Researcher: The target is a DUF4160 domain-containing protein from Hyphomicrobiales, possibly one domain of a longer chain. The binder is a nanobody, numbered sequentially along the chain shown.
Target: MPTIIVLGNVKIQIFGDDHAPPHFHIITPDGEALVRMADFRVLAGKVRGRDARRALQWASQHREDLIDAWRRYNSR
Starting binder: QVQLQESGGGLVQAGGSLRLSCAGSGRSFSTSIMAWFRQAPGKEREFVSSINRSGSSTVYRDSVKGRFTIARDNAANAVYLQMNSLKPEDTAVYYCAALDLYDLRLYWGQGTQVTVSS

Modelled complex:
């Protein structure tokens, strides 16, 4: 189950269950994208504008916490 | 289960200040990104501010930047929102929220009313 954080018109979905590098999903009214946590590169999809910038800024300011949680969640 | 309890809301004049507190029980906030949201009558709940586990990094919505300050005290298991230069448009129910990084779940408080009179 993804955790969903709503930042105005943009949603961030955090997934804790795959073999891919740590990532999150940005959903805006105009589109959606899968973004790698390590460097915030778009792996799939497309988002632009102020809403995407808000989501990326939030994730960037909390990156270390999110990566630590992702690693714990995916370790056995 | 984590319980979040907000306090410090009330009626305040425009230009005034108010300090909200959020106390936790059941689980330490030290493993959580903490946040404040608010909901005005007839509007959707909106993000106000968030703070990382250590308190070293914060995010604010543009309309409150420079006026509101989020802080945390992990020893007291509490988070605070200092609200200065309050405006009538800040009137809302303010909610404390915790993104618990141990279980990746988002937990909510019950809210505290802030009313700013002109």
């Amino acid at each position: 189950m993804p955790t969903i954080i709503v930042l105005g018109n943009v949603k961030i979905q955090i997934f804790g269950d795959d073999h891919a590098p740590p990532h999150f999903h940005i959903i805006t009214p105009d589109g959606e994208a899968l973004v790698r946590m390590a460097d915030f590169r778009v792996l799939a999809g497309k988002v632009r504008g102020r809403d995407a910038r808000r989501a990326l800024q939030w994730a960037s300011q909390h990156r270390e916490d999110l990566i630590d949680a992702w690693r714990r969640y995916n370790s056995r | 289960q984590v319980q979040l309890q907000e306090s410090g809301g009330g009626l305040v004049q425009a230009g005034g200040s108010l300090r909200l507190s959020c106390a936790g029980s059941g689980r330490s906030f030290s493993t959580s990104i903490m946040a404040w949201f608010r909901q005005a009558p007839g509007k959707e709940r909106e993000f106000v501010s968030s703070i990382n586990r250590s308190g070293s990094s914060t995010v604010y919505r543009d309309s409150v930047k420079g006026r509101f300050t989020i802080a945390r005290d992990n020893a007291a298991n509490a988070v605070y929102l200092q609200m200065n230069s309050l405006k009538p448009e800040d009137t809302a129910v303010y909610y404390c929220a915790a993104l618990d990084l141990y279980d990746l779940r988002l937990y909510w408080g019950q809210g505290t009313q802030v009313t700013v009179s002109s």
Where does the binder sit?

Modeller: On a surface built from the target's helices, chiefly W58, Q61, H62, E64, D65, D68, A69, R72 and Y73, beside a strand carrying I4 to L7 and a loop with P2 and T3. So it offers greasy patches, aromatics and a cluster of acids. In the binder, CDR2 covers the helical part: S50 hydrogen-bonds to W58 and H62, and R53 forms salt bridges with D65 and D68. In CDR3, L101 packs against D65 and A69, and L104 against Y73. The poses and the verdicts on binding are all computed; nothing here is a laboratory measurement.

Researcher: Start with N52S/L101D. N52, in CDR2, only grazes the target's H62 and D65. L101 packs on D65 and A69, and its backbone hydrogen-bonds to R72. If this variant were built, would it beat the parent?

Modeller: Probably not; it is predicted to fall far short, so the parent stays. The model finds no reliable placement, so there are no new contacts to read. A likely factor is charge: D101 would put an acid where leucine met the target's own acid, D65.

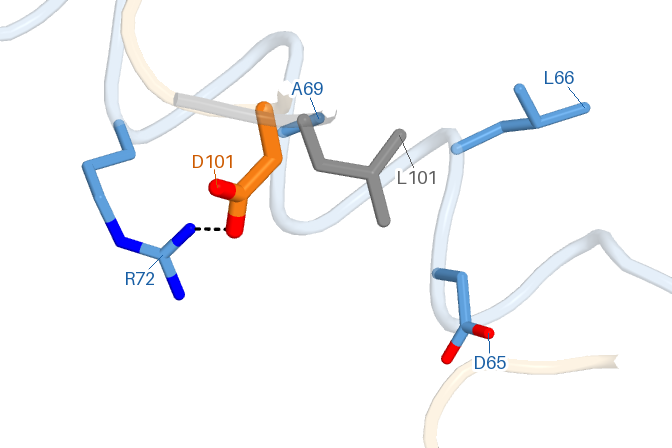
L101D in close-up, old side chain gray and new one orange, with the target's D65, L66, A69 and R72 in blue. These views use one predicted model apiece and draw its polar contacts as dashes; the text counts only contacts that most of the models share.

Researcher: Now N52S/S57G. S57, also in CDR2, hydrogen-bonds to Q61 on the target, both side chain and backbone. How does the pair affect the favourability of binding?

Modeller: It is predicted to go up, and this variant becomes the parent. S52 lightly touches Q61, H62 and D65, while G57 keeps only a light touch on Q61 and H62. The contacts don't explain the gain, since hydrogen bonds are lost, and the pair doesn't show which substitution matters.

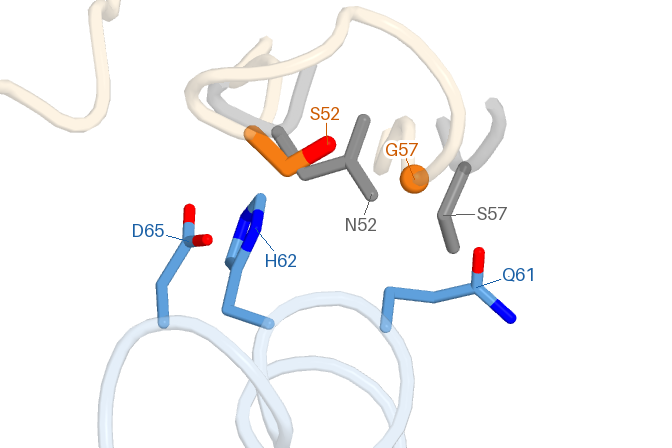
S57G and N52S beside the target's Q61, H62 and D65.

Researcher: Next, R53K/L104Q. R53 pairs with D65 and D68 but has a like charge, the target's R72, close by. L104 packs on Y73, with a backbone hydrogen bond to T3. Which way does binding move?

Modeller: Downward, by prediction, and the parent is kept. K53 holds its backbone bond to D65, but neither salt bridge remains. Q104 still packs on Y73 but loses the bond to T3. Fewer polar links may explain the drop, though the two substitutions can't be separated here.

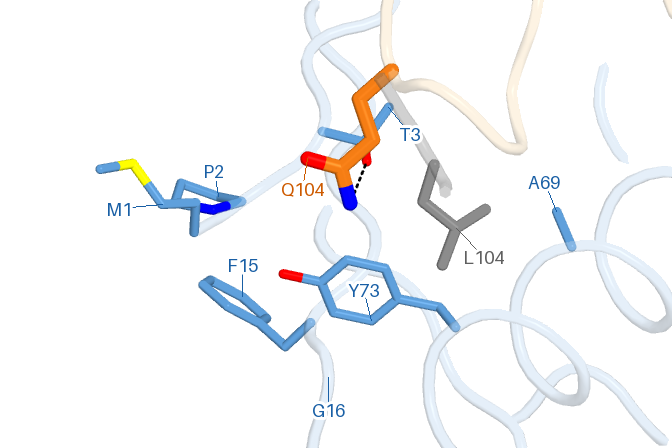
L104Q near the target's T3, A69 and Y73, with neighbouring residues.

Researcher: I51V/L101R, then. I51 brushes the target's H62 from CDR2, and L101 still packs on D65 and A69. Is affinity gained or lost?

Modeller: Likely lost, and heavily, so the parent stands. Again the model gives no dependable pose. R101 could in principle attract D65, but it would also bring positive charge towards the target's R72, which may be part of the problem.

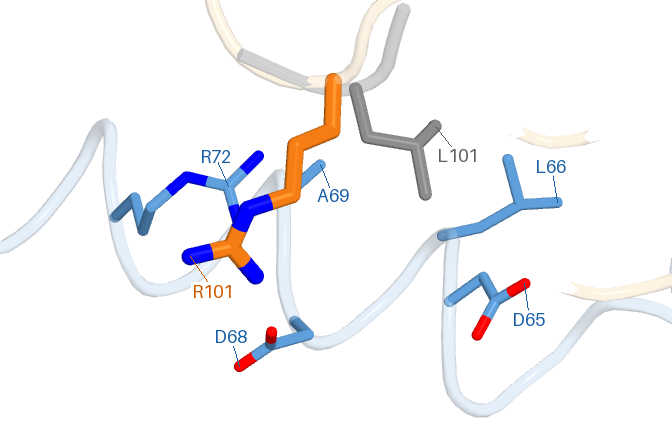
L101R, laid onto the earlier design's pose, near the target's D65, D68, A69 and R72.

Researcher: Keep position 101 greasy: S52G/L101F. S52 touches Q61, H62 and D65 lightly. Would this variant outdo the parent?

Modeller: Probably not; it is expected to fall short, and the parent remains. F101 packs on the same D65 and A69, G52 still grazes H62 and D65, and backbone hydrogen bonds even appear from G57 to H62 and from Y102 to R76. Those contacts don't account for the loss.

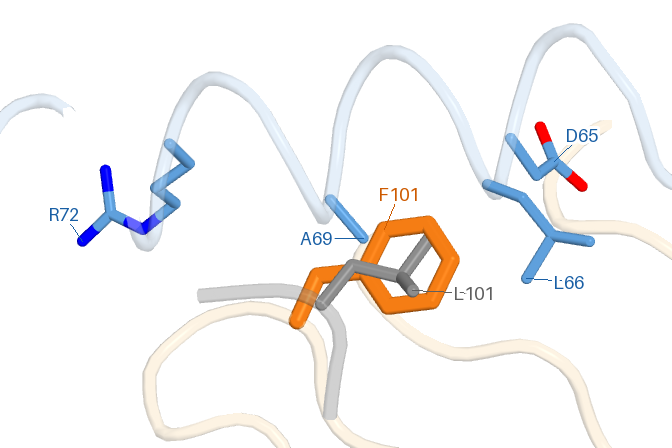
L101F against the target's D65, L66, A69 and R72.

Researcher: T58N/L104Q returns to position 104 with a different partner. T58's backbone hydrogen-bonds to the target's Q61; L104 packs on Y73 and bonds to T3 through its backbone. What happens to the favourability of binding?

Modeller: It is predicted to go down; no change of parent. N58 keeps the backbone bond, and F47 newly packs on I5. Q104 keeps Y73 but again loses T3. Glutamine has now appeared in two losing pairs, which suggests, without proving, that a polar side chain suits this spot less well than leucine.

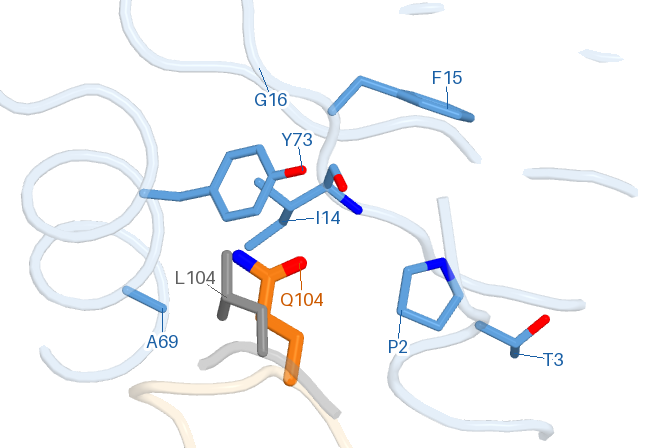
L104Q near the target's P2, T3, A69 and Y73, with neighbouring residues.

Researcher: R53K comes back too, as R53K/L99K. R53 has its salt bridges to D65 and D68, with R72 nearby. L99, in CDR3, packs on the target's T3. In what direction would binding move?

Modeller: Upward, by prediction, and this variant is the new parent. K53 keeps the backbone bond to D65 and the salt bridge to D68, and packs on E64; the like-charge contact with R72 is no longer seen. K99 hydrogen-bonds to T3's backbone and packs on I4. S54 gains hydrogen bonds to E64, while I33 gives up H62 and F47 gives up W58. A positive charge at 53 suits this acidic patch, though the gain belongs to the pair.

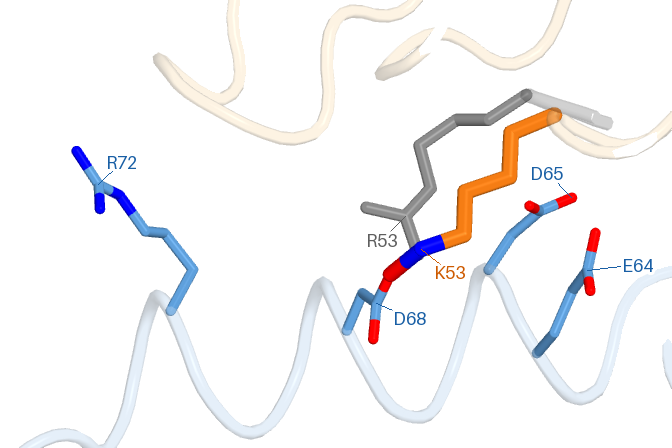
R53K among the target's E64, D65, D68 and R72.

Researcher: S52Y/L101I: S52 now hydrogen-bonds to E64 and packs on it, and L101 packs on D65. Does the variant gain or lose affinity?

Modeller: It likely loses a great deal, and the parent is unchanged. No trustworthy pose emerges. Tyrosine is far bulkier than serine and may not fit at 52, but isoleucine at 101 could share the blame.

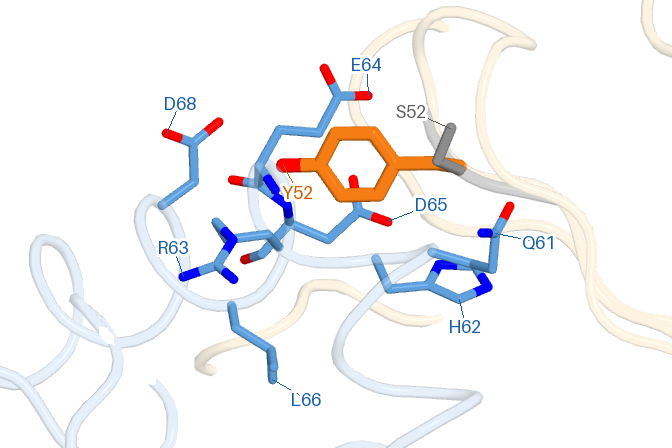
S52Y, laid onto the earlier design's pose, near the target's H62, E64, D65 and D68, with neighbouring residues.

Researcher: G57V/T58P alters neighbours. G57 merely grazes the target's Q61, while T58 holds Q61 through its backbone. Would the variant beat the parent?

Modeller: Most likely not; it is predicted to be far weaker, and the parent carries on. The model can't place it confidently. Proline restricts the backbone just where T58 relies on it, which may contribute, as may valine's extra bulk.

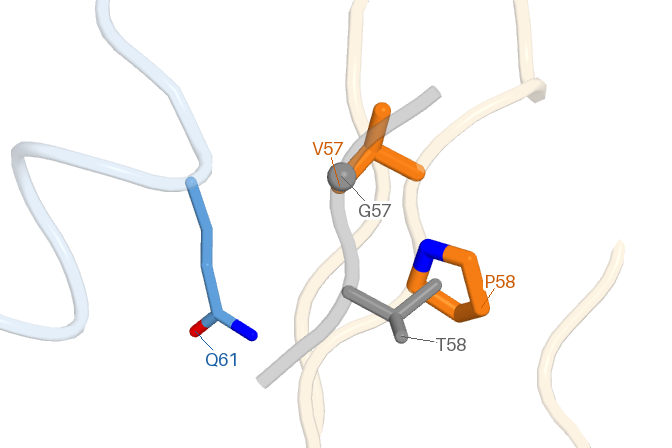
G57V and T58P beside the target's Q61.

Researcher: And S56H/G57Y? S56 lightly touches Q61 and E64, and G57 lightly touches Q61. What does that do to favourability?

Modeller: It is predicted to drop sharply, so the parent holds. Y57 does pack on Q61, but H56 finds no lasting contact, S52 and K53 come away from E64, and S54 loses its backbone bond there. Two bulky rings may disturb the rest of CDR2.

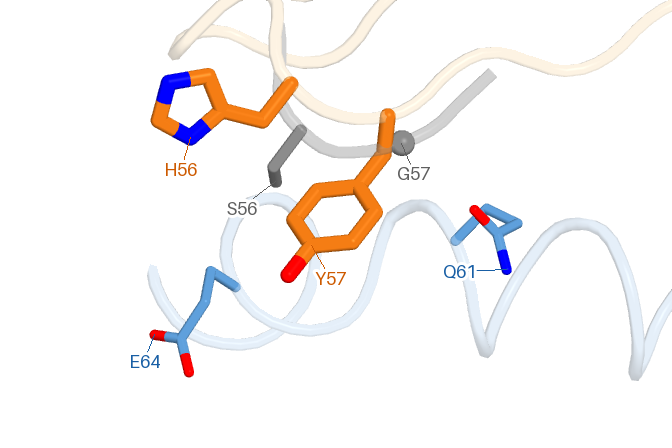
G57Y and S56H near the target's Q61 and E64.

Researcher: S54Y/K99S next. S54 hydrogen-bonds to E64 through backbone and side chain; K99 bonds to T3's backbone and packs on I4. Any movement in binding?

Modeller: Upward, by prediction, and this becomes the parent. Y54 only skims E64, and S52 and K53 stop packing there. In exchange, S99 hydrogen-bonds to I4's backbone, F37 packs on V6, F47 on W58 and L104 on P2. The added greasy contact may outweigh what is lost at E64, though neither substitution can be credited alone.

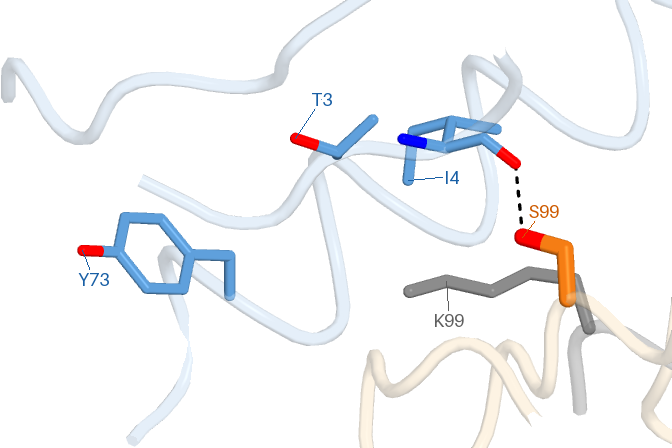
K99S near the target's T3, I4 and Y73.

Researcher: Now G57Y/S99Y, with G57 grazing Q61 and S99 bonded to I4's backbone. Gain or loss of affinity?

Modeller: A large loss is likely, and the parent stays. No pose can be relied on. Size is the plain suspect, since both positions go from small to bulky, but the pair doesn't say which matters more.

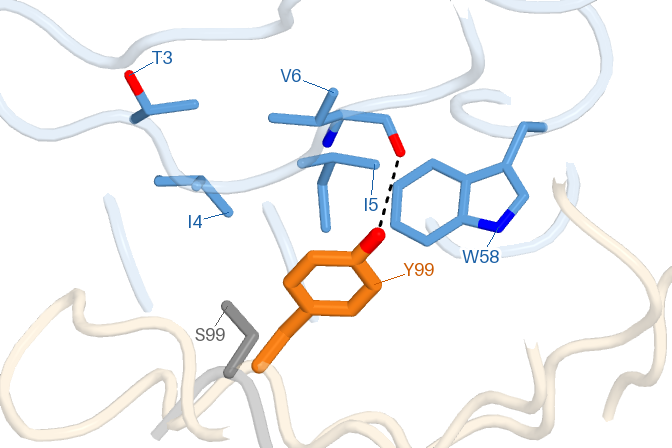
S99Y near the target's T3, I4, I5, V6 and W58.

Researcher: I51E/G57L: I51 brushes H62, G57 brushes Q61. Is this one likely to overtake the parent?

Modeller: Probably not; it is expected to trail far behind, leaving the parent in place. E51 and L57 touch the same residues just as lightly, but T58 loses its backbone bond to Q61. Replacing a greasy side chain with a charged one at 51 may hurt, as may the bulk at 57.

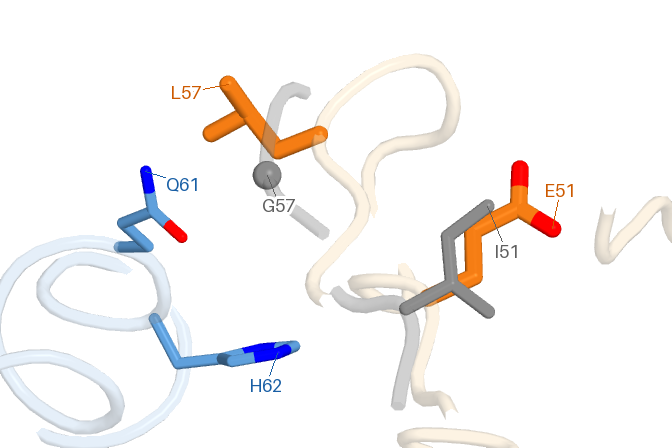
G57L and I51E near the target's Q61 and H62.

Researcher: S50G/L104N reaches two anchors: S50 hydrogen-bonds to W58 and H62, and L104 packs on P2, A69, R72 and Y73. How does favourability respond?

Modeller: It is predicted to go down steeply; the parent is retained. The pose isn't dependable. Glycine has no side chain to replace serine's hydrogen bonds, and asparagine is a poor substitute for leucine's greasy surface, so either could be responsible.

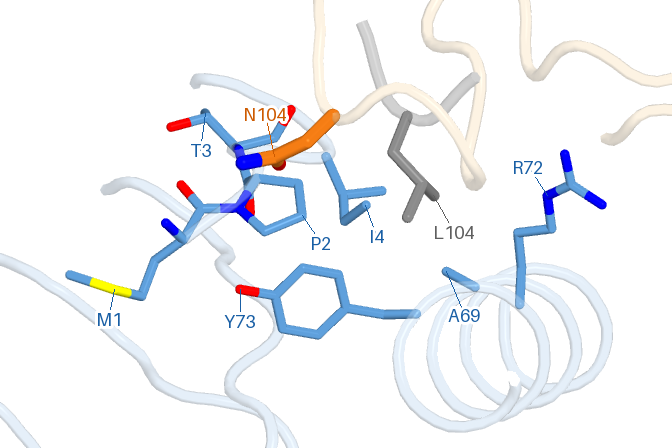
L104N, laid onto the earlier design's pose, near the target's P2, A69, R72 and Y73, with neighbouring residues.

Researcher: Y54S/G57S puts serine back at two positions. Y54 skims E64 and G57 skims Q61. Which way does binding go?

Modeller: Downward, by prediction, and the parent is kept. S57 regains a hydrogen bond to Q61's backbone, V59 packs on H62 and L101 on I4. But S54 has no steady contact, K53 loses its salt bridge to D68, T58 its bond to Q61, and L104 its packing on A69. Those losses may outweigh the gains.

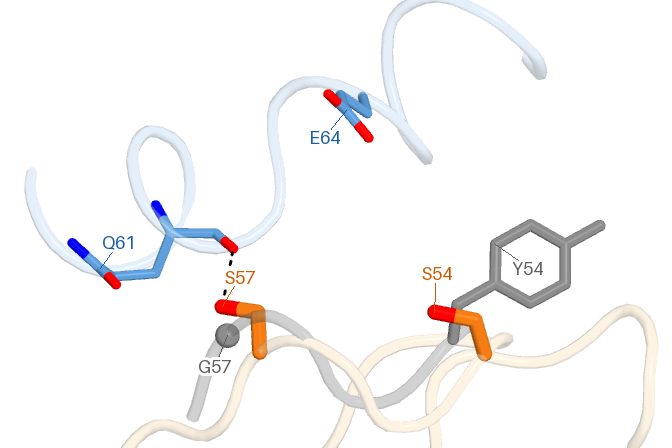
G57S and Y54S near the target's Q61 and E64.

Researcher: S50P/L104D: the same two anchors, S50 on W58 and H62, L104 on P2, A69, R72 and Y73. Gain or lose?

Modeller: Likely lose, by a wide margin, so the parent stands. No confident placement results. Proline can't supply serine's side-chain hydrogen bonds, and aspartate swaps a greasy group for a charge.

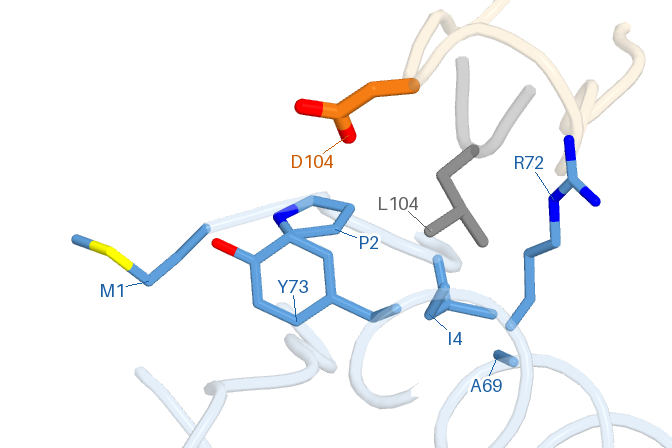
L104D, laid onto the earlier design's pose, near the target's P2, A69, R72 and Y73, with neighbouring residues.

Researcher: Which design is best overall?

Modeller: The S54Y/K99S variant, which also carries N52S, S57G and R53K. It is predicted to bind far better than the start, with a confident modelled interface.
Final binder: QVQLQESGGGLVQAGGSLRLSCAGSGRSFSTSIMAWFRQAPGKEREFVSSISKYGSGTVYRDSVKGRFTIARDNAANAVYLQMNSLKPEDTAVYYCAASDLYDLRLYWGQGTQVTVSS

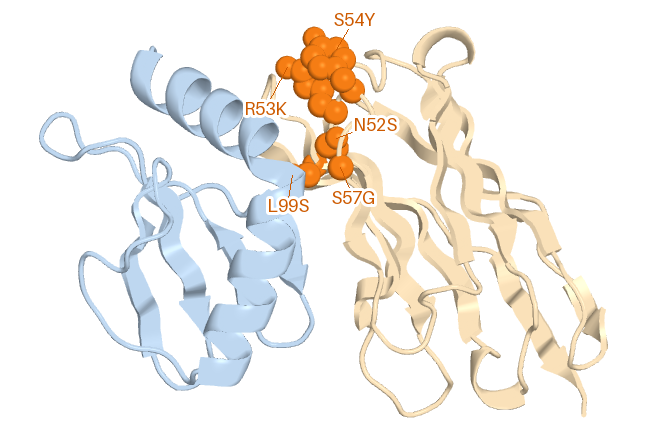
The whole complex, target pale blue and binder pale orange, with side chains that differ from the start as orange spheres.

Researcher: So what does this target want from a binder?

Modeller: The predictions favor leucine at 104, packed among P2, A69, R72 and Y73; glutamine, asparagine and aspartate all sit in losing pairs. They favor leucine at 101 too, where aspartate, arginine, phenylalanine and isoleucine all lose in company. Serine at 50 should stay for its bonds to W58 and H62. At 53, keep a positive charge for the acids; lysine is in the best design, though it also appears in one losing pair. Keep 57 small, ideally glycine: every larger residue tried there loses, always with a partner. Threonine at 58 is worth keeping for its backbone bond to Q61. Small, polar serine suits 52 and 99, and tyrosine at 54 belongs to a winning pair. F37, F47, I33 and V59 supply greasy contact but were never varied, so their importance is inferred from contacts alone. Above all, avoid charge at 101 or 104 and bulk at 57. Because every substitution was tried in a pair, these are leanings, not isolated effects.